Scientist: The target is a bacterial glutathione S-transferase, with this sequence: MKLNLYATPGACSLSCHIVLEWIGAPYKITYISGSERKESAFRKINPSGAVPVLEADDWVLTQNIAILNFLADSFPDTKLHGDSSAKSRAEVNRALAFASSDLHPAFKPLFGTTAYLDDETSIEKTKTNARTQLRHLFEIVDASLAGKDWITGARSIADPLLYAIARWTKNKGVDVNISDLSNLNRFMTNMDSDAGVQKAMQNEGLEKFHRPDAE

The starting minibinder is: KSPEEKEELRKEAERKLRIFAAEIQFFGGNGEYEGVDSLALYEEVKDMPEFQEYAAKFIENNQDVIEQYVEDN

Predicted complex (target, then binder):
């Protein structure tokens, strides 16, 4: 199967990039910038302008969660659905849905979606609300990680998506403090040390979540 | 494709990767930011020694992306 991933470095497409490294099958990566995602050429491939997009032979698949599930189903020996039981798949899909439907959208006011507002007070209130909501959501994730190395208890497609999104707390202007969430930070340290994660991060030019530098 | 055509495509691919490197180094590699002008940022930083070193490493780590671009175009 001939695989090509359309990705923007550091976007949620990193989750698919990590899974491809875990699978170890040959793949290609096509980097699309934030500005190129708005252009008609890319919008013919995905009308929403979003990444990730996966080409599998002549088939084009969009939506991050759909792509992650397709990769896990296509390479079952990598065991990225836990034990593949209905209950295990449900737990994996629940974690994926939380990341894509709760965590990811809560960041958007911090990434410039308030630009349509022209009142600085309203912009800052909206960002403050987003930070409060994100802190609450990360507290839920932290509690879910108690006593676990992986968000559902075993390595799955949910872990790279959580990692990719949680990294955004280090982005300039986000200002959501998660340094005291010990279970989440243990999870992020484990992901930083994973060989597949390190390879994907190196290719995308990204730094580990926990930098050892005195910055 | 002639060797000259391939070399032009390689240069084009490398330029695209240098523009990406600017966005990654200075925005932390999150393409979710609205209003980022990656080309304008690249033009601002392209001559900085720190950026040139980062971009060279980024290009070195992505030679397969460059070869794919040449093959596809």
């Amino acid at each position: 199967m001939k695989l090509n991933l359309y990705a923007t470095p550091g976007a949620c497409s990193l989750s698919c990039h990590i899974v491809l490294e875990w699978i170890g099958a040959p793949y290609k990566i096509t980097y699309i910038s934030g500005s190129e995602r708005k252009e008609s050429a890319f919008r013919k491939i995905n009308p929403s302008g979003a990444v990730p997009v996966l080409e599998a032979d002549d088939w084009v698949l969009t939506q991050n969660i759909a792509i992650l599930n397709f990769l896990a189903d296509s390479f079952p020996d990598t065991k990225l659905h836990g034990d593949s039981s209905a209950k295990s798949r449900a737990e994996v899909n629940r974690a994926l849905a939380f990341a894509s439907s709760d965590l990811h959208p809560a960041f958007k006011p911090l990434f410039g979606t308030t630009a349509y507002l022209d009142d600085e007070t309203s912009i800052e209130k909206t960002k403050t609300n987003a930070r409060t909501q994100l802190r609450h959501l990360f507290e839920i994730v932290d509690a879910s990680l108690a006593g676990k190395d992986w968000i559902t208890g075993a390595r799955s497609i949910a872990d790279p998506l959580l990692y990719a999104i949680a990294r955004w707390t280090k982005n300039k202007g986000v200002d959501v403090n998660i340094s005291d969430l010990s279970n989440l930070n243990r999870f992020m340290t484990n992901m930083d040390s994973d060989a597949g994660v390190q390879k994907a991060m190196q290719n995308e030019g990204l730094e580990k979540f926990h930098r050892p530098d005195a910055e | 494709k002639s060797p000259e055509e391939k070399e032009e495509l390689r240069k084009e691919a490398e330029r695209k990767l240098r523009i990406f490197a600017a966005e990654i180094q200075f925005f932390g590699g999150n393409g979710e930011y609205e209003g980022v002008d990656s080309l304008a940022l690249y033009e601002e930083v392209k001559d900085m020694p720190e950026f040139q070193e980062y971009a060279a490493k980024f290009i070195e780590n992505n030679q397969d992306v460059i070869e794919q671009y040449v093959e596809d175009n």

Colleague: All structures here, and all verdicts on whether a change helps binding, are computed rather than measured.

Scientist: The first round makes the binder replacement Gln68Asn. In the model, does it tighten or loosen the complex?

Colleague: It tightens the modelled complex, so Asn68 enters the working design. In helix 3, Gln68 both rests against target Lys28 and hydrogen-bonds to it. The shorter asparagine stays in contact but loses the bond, so the contacts don't explain the gain.

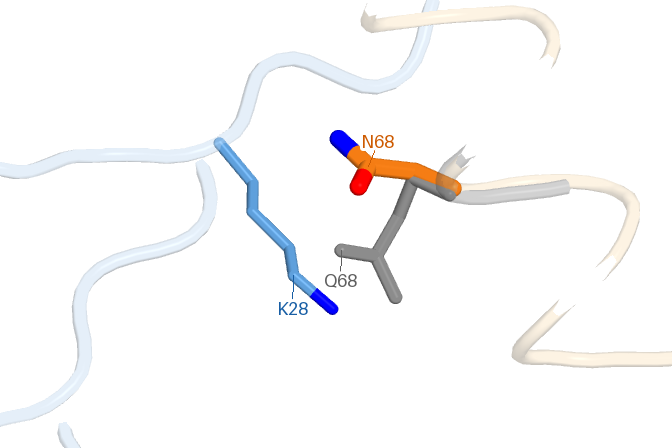
Gln68Asn beside target Lys28, with the old side chain gray, the new one orange and the target residue blue. Dashes in these pictures mark polar contacts in a single prediction; some don't hold up in repeat predictions, and the text doesn't count them.

Scientist: Do Glu23Arg and Glu32Ile together raise, lower or preserve binding?

Colleague: They lower predicted binding and are dropped. In helix 1, Glu23 only grazes target Ser33 and Gly34, and arginine finds no lasting partner. In the binder's loop, Ile32 still lies against target Phe111 but cannot form glutamate's salt bridge to target Lys108. Binder Asn30 and Glu34 also lose backbone hydrogen bonds to the target. A less secure loop may be the cause, though neither replacement is isolated.

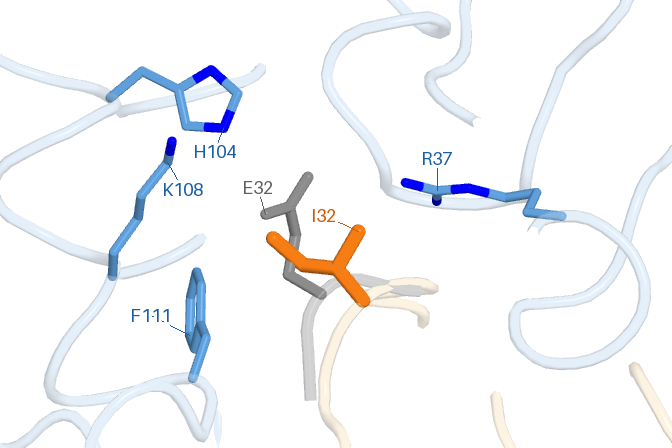
Glu32Ile with target Arg37, His104, Lys108 and Phe111.

Scientist: Is the variant with Asn30Ile and Glu34Asp an improvement?

Colleague: Yes, a predicted improvement, and both loop replacements are carried forward. Ile30 keeps the backbone bond to target Pro9 and the contact with Trp168, trades target Ala11 for Phe111 and Asn171, and adds a backbone bond to target Arg37. Asp34 still holds target Phe111 and Gly112 but leaves Thr113, while binder Glu32 gains a hydrogen bond to target His104. A hydrophobic side chain plausibly suits those aromatic rings, but the credit belongs to the pair.

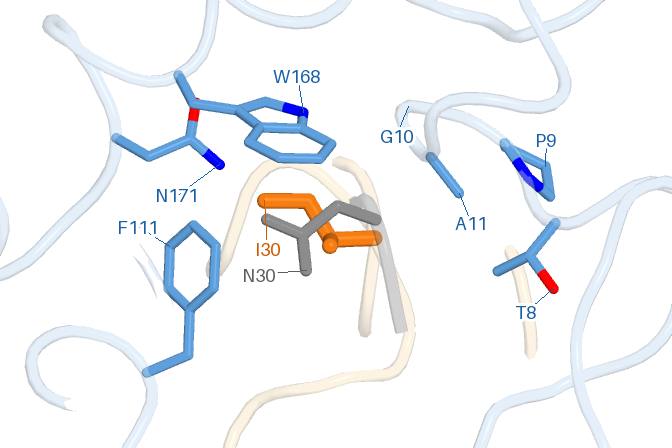
Asn30Ile among target Pro9, Ala11, Phe111, Trp168 and Asn171.

Scientist: Does Gly31Gln with Glu32Tyr improve binding, or is it a liability?

Colleague: It's a large predicted liability, so the working design stands. Loop position 31 hardly meets the target with either residue. Tyr32 stays against target Phe111 but gives up the hydrogen bond to His104 and the salt bridge to Lys108. Binder Phe27 and Ile30 lose backbone bonds to the target too. The missing charge could matter, as could glycine's freedom to adopt unusual backbone angles.

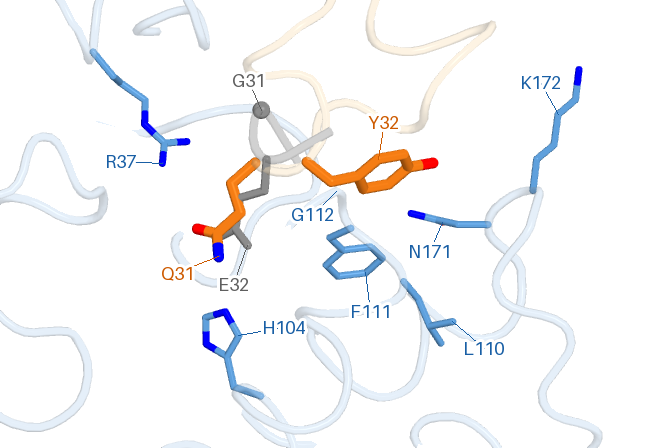
Glu32Tyr and Gly31Gln with target Arg37, His104, Phe111, Asn171 and Lys172.

Scientist: And does Gly31Gln with Phe58Gln tighten or loosen the modelled complex?

Colleague: It loosens it greatly in the prediction, and neither is kept. Phe58, in helix 3, normally lies against target Glu204 and Gly205. The variant cannot be placed reliably on the target, so there are no new contacts to interpret. Gly31Gln is now common to two large setbacks, which makes it suspect without settling the blame.

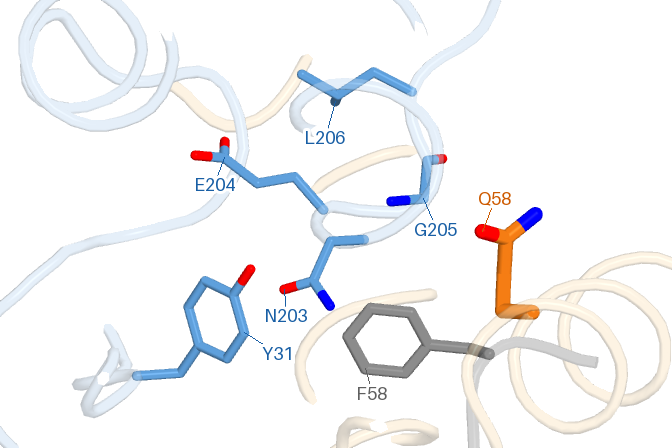
Phe58Gln with target Tyr31, Asn203, Glu204 and Gly205.

Scientist: What about Lys16Arg with Phe20Ile: is binding raised, lowered or preserved?

Colleague: Predicted binding is raised, and both helix 1 replacements join the working design. Arg16 retains the salt bridge to target Glu36 and adds a hydrogen bond to the backbone of target Tyr31. Ile20 keeps target Tyr31 and Ser33 while exchanging Ile32 for Pro9. Binder Glu23 and Ser38 gain bonds to target Gly34 and Ser35, although some packing elsewhere is lost. Perhaps the smaller isoleucine lets the helix settle better, but this round cannot separate the two.

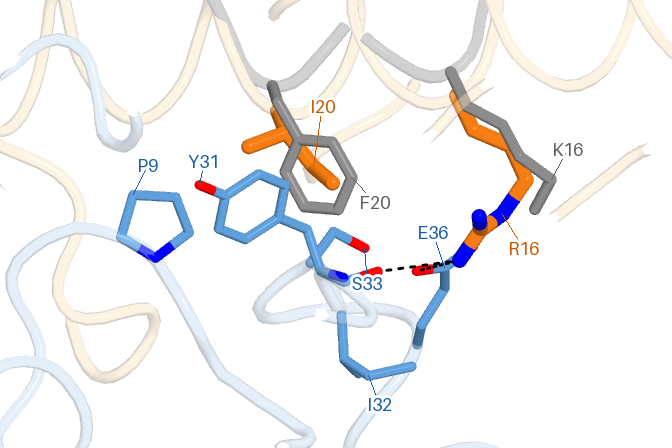
Phe20Ile and Lys16Arg with target Pro9, Tyr31, Ile32, Ser33 and Glu36.

Scientist: Do Arg16Tyr and Glu32Tyr make a better binder?

Colleague: No, the prediction is a regression, and both are discarded. Tyr16 hydrogen-bonds to target Glu36 and the Ser33 backbone, in place of arginine's salt bridge and bond to target Tyr31. Tyr32 touches target Phe111 but forfeits salt bridges to Arg37 and Lys108, and binder Ile30 loses its bond to target Pro9. Each variant so far that removes Glu32 fares worse, suggesting that this basic patch prefers an acidic partner.

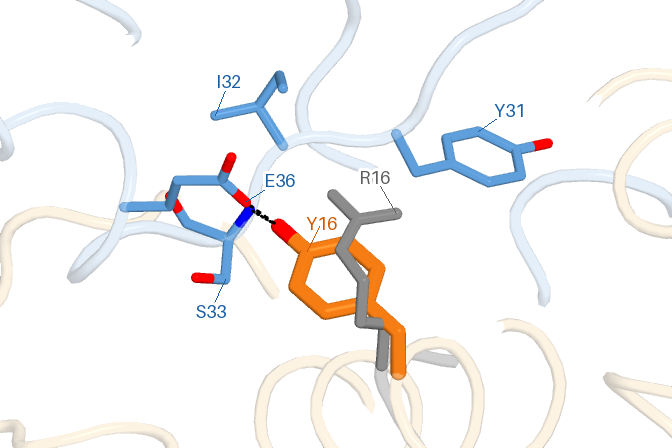
Arg16Tyr with target Tyr31, Ile32, Ser33 and Glu36.

Scientist: Is Arg16Met alone a help or a liability?

Colleague: Neither; it's about neutral in the model, and Arg16 stays. Methionine merely brushes target Glu36, losing both the salt bridge and the bond to target Tyr31. Meanwhile, binder Glu32 and Tyr33 gain packing against target Phe111 and Lys172. Either arginine's polar contacts contribute little, or those shifts make up for them.

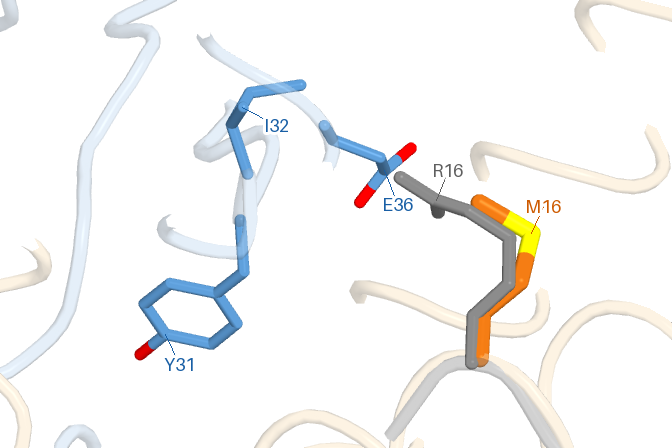
Arg16Met with target Tyr31, Ile32 and Glu36.

Scientist: Is the modelled complex tighter or looser with Ser38His and Phe58Arg?

Colleague: It is predicted to be much looser, so neither is adopted. In helix 2, Ser38 hydrogen-bonds with target Ser35, whereas histidine only leans on target Gly34 and Ser35. Arg58 bonds to the backbone of target Asn203 and Glu204 but leaves target Tyr31, as does binder Asn62. Losing the hold on that ring may be costly, as may losing serine's bonds.

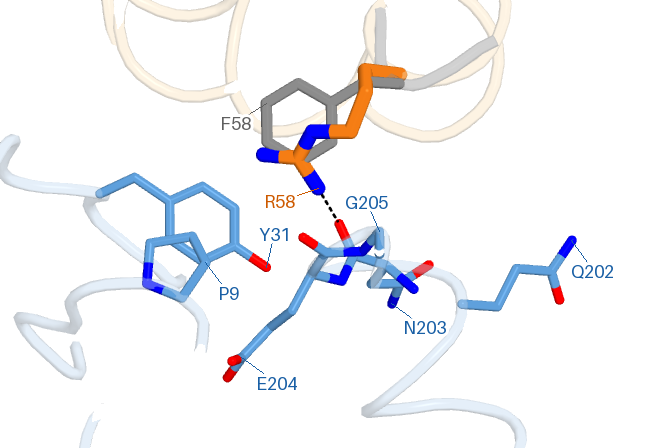
Phe58Arg with target Tyr31, Asn203, Glu204 and Gly205.

Scientist: Does binding rise, fall or hold with Ile30Phe and Tyr54Ala?

Colleague: It roughly holds in the prediction, and the working design is unchanged. Phe30 abandons isoleucine's partners for target Arg167, Lys170 and Asn171. In helix 3, Ala54 loses tyrosine's bond to the backbone of target Gly205. Binder Glu32 leaves target Lys108 for Ala11 and Cys12. The loop seems to find an alternative arrangement, with new contacts that may offset the losses.

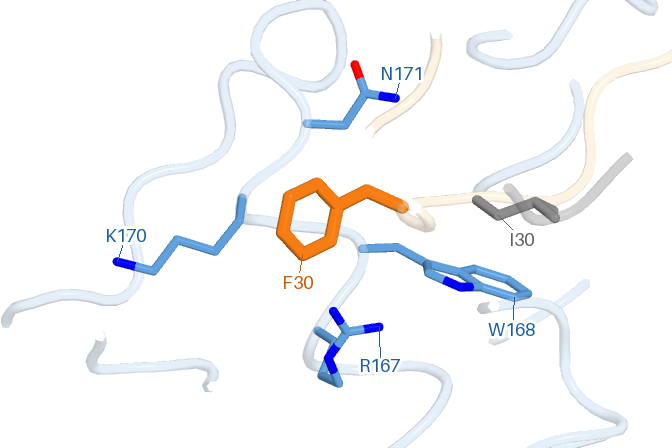
Ile30Phe with target Arg167, Trp168, Lys170 and Asn171, the old binder laid onto the new pose.

Scientist: Does Asp72Pro represent an improvement?

Colleague: No, it's a predicted step backward, so Asp72 remains. Near the end of helix 3, aspartate forms a salt bridge with target Lys28, which proline scarcely reaches. The lost charge pairing is a likely reason, though proline may also unsettle the helix end because it lacks a backbone amide hydrogen.

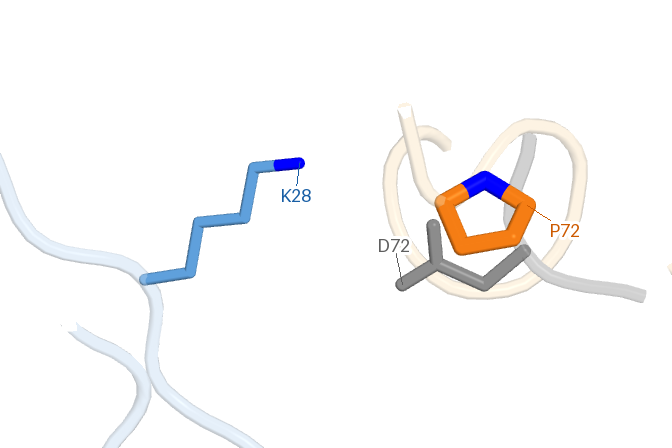
Asp72Pro beside target Lys28.

Scientist: Are Glu23Gln and Phe58Leu together an asset or a liability?

Colleague: A liability in the model, and both are left behind. Gln23 keeps the bond to the backbone of target Gly34 but loses contact with Ser33. Leu58 only skims the target, where phenylalanine sits against target Tyr31 and Glu204. Binder Ile30 also loses its backbone bonds to the target. Hydrophobicity alone may not be enough at position 58, although Gln23 could share the blame.

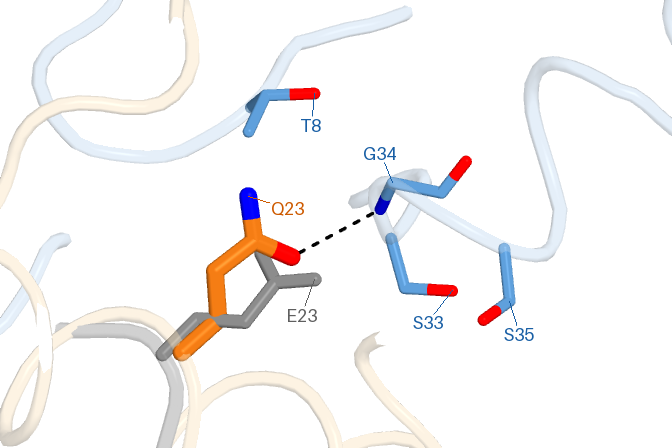
Glu23Gln with target Thr8, Ser33, Gly34 and Ser35.

Scientist: Do Asp34Thr and Phe58Lys tighten or loosen the complex?

Colleague: They loosen the computed complex considerably and aren't kept. Thr34 preserves the backbone pairing with target Phe111 and adds hydrogen bonds there and at Gly112. Lys58, like arginine, bonds to the backbone of target Asn203 and Glu204 while leaving Tyr31. Binder Asn62 again loses its bond to that tyrosine, and Glu32 loses target Lys108. I infer that the new polar contacts are a poor substitute for aromatic packing.

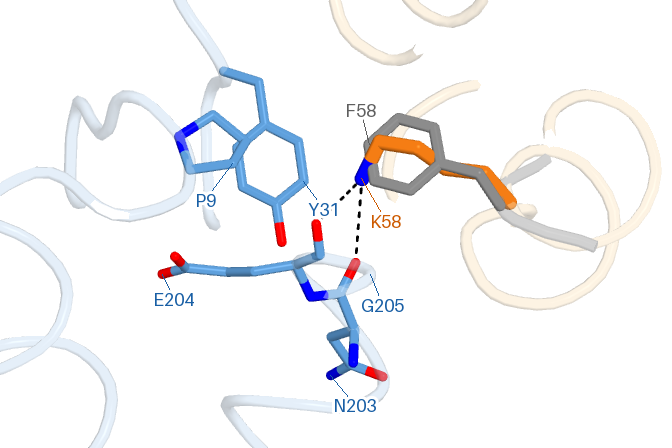
Phe58Lys with target Pro9, Tyr31, Asn203, Glu204 and Gly205.

Scientist: Does Ile30Ser raise, lower or preserve binding?

Colleague: It approximately preserves predicted binding, and Ile30 stays. Serine keeps contact with target Trp168, swaps the backbone bond from target Pro9 to Ala11, and hydrogen-bonds to target Asn171. Binder Gly31 takes over the bond to target Arg37, and binder Glu32 covers target Phe111. So position 30 apparently need not be hydrophobic.

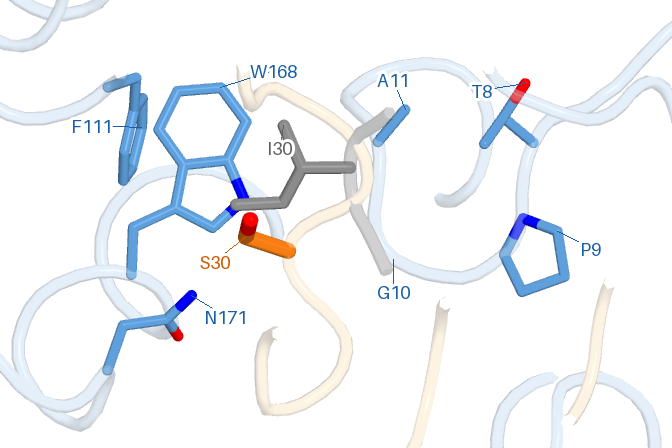
Ile30Ser among target Pro9, Ala11, Phe111, Trp168 and Asn171.

Scientist: Is the Tyr33Asp variant an improvement?

Colleague: No, it's a predicted regression, so Tyr33 is retained. This loop tyrosine rests on target Phe111 and hydrogen-bonds to the backbone of target Lys172. Aspartate makes only glancing contact with that phenylalanine, and binder Ile30 loses its bonds to target Pro9 and Arg37. Despite some new contacts nearby, a short, charged side chain seems unable to replace the ring's surface and reach.

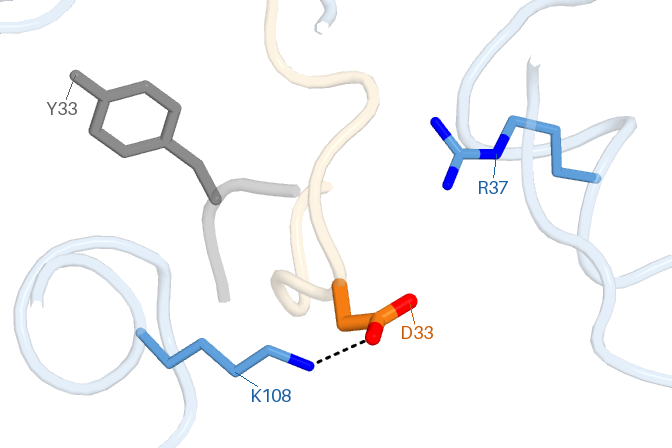
Tyr33Asp with target Arg37 and Lys108, the old binder laid onto the new pose.

Scientist: Which design is best overall?

Colleague: The working design from round six, carrying Lys16Arg, Phe20Ile, Asn30Ile, Glu34Asp and Gln68Asn. It is predicted to bind far better than the start, with a confidently modelled interface.

Its sequence is: KSPEEKEELRKEAERRLRIIAAEIQFFGGIGEYDGVDSLALYEEVKDMPEFQEYAAKFIENNQDVIENYVEDN

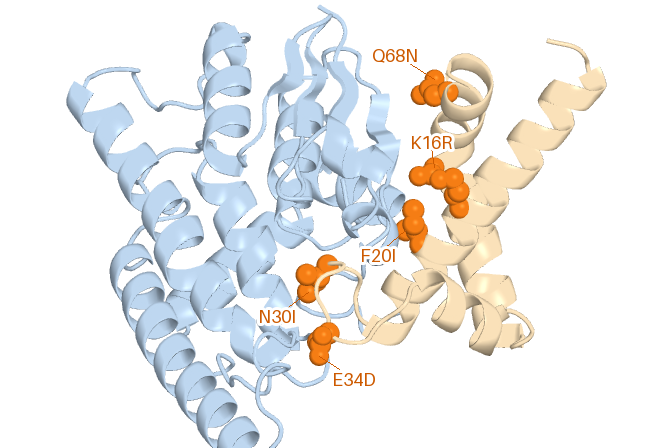
The whole final complex, with the target pale blue, the binder pale orange and the side chains that differ from the start as orange spheres.

Scientist: So what does this target want from a binder?

Colleague: The predictions favor binder Tyr33 against target Phe111 and an acidic Asp72 facing target Lys28, each supported by a single replacement. Paired replacements suggest keeping an aromatic Phe58 against target Tyr31 and Glu204, an acidic Glu32 near target Arg37 and Lys108, a flexible Gly31, and a small, hydrogen-bonding Ser38 beside target Ser35.

On the binder, they also favor Asn68, Ile20 together with Arg16, and Asp34 together with Ile30. There is some latitude, since position 16 tolerates methionine and position 30 tolerates serine.

They argue against proline at 72, aspartate at 33, removing the charge at 32, and exchanging the ring at 58 for a polar, basic or smaller side chain. New hydrogen bonds are no guarantee of better predicted binding, so weigh each against the packing and neighboring contacts it displaces.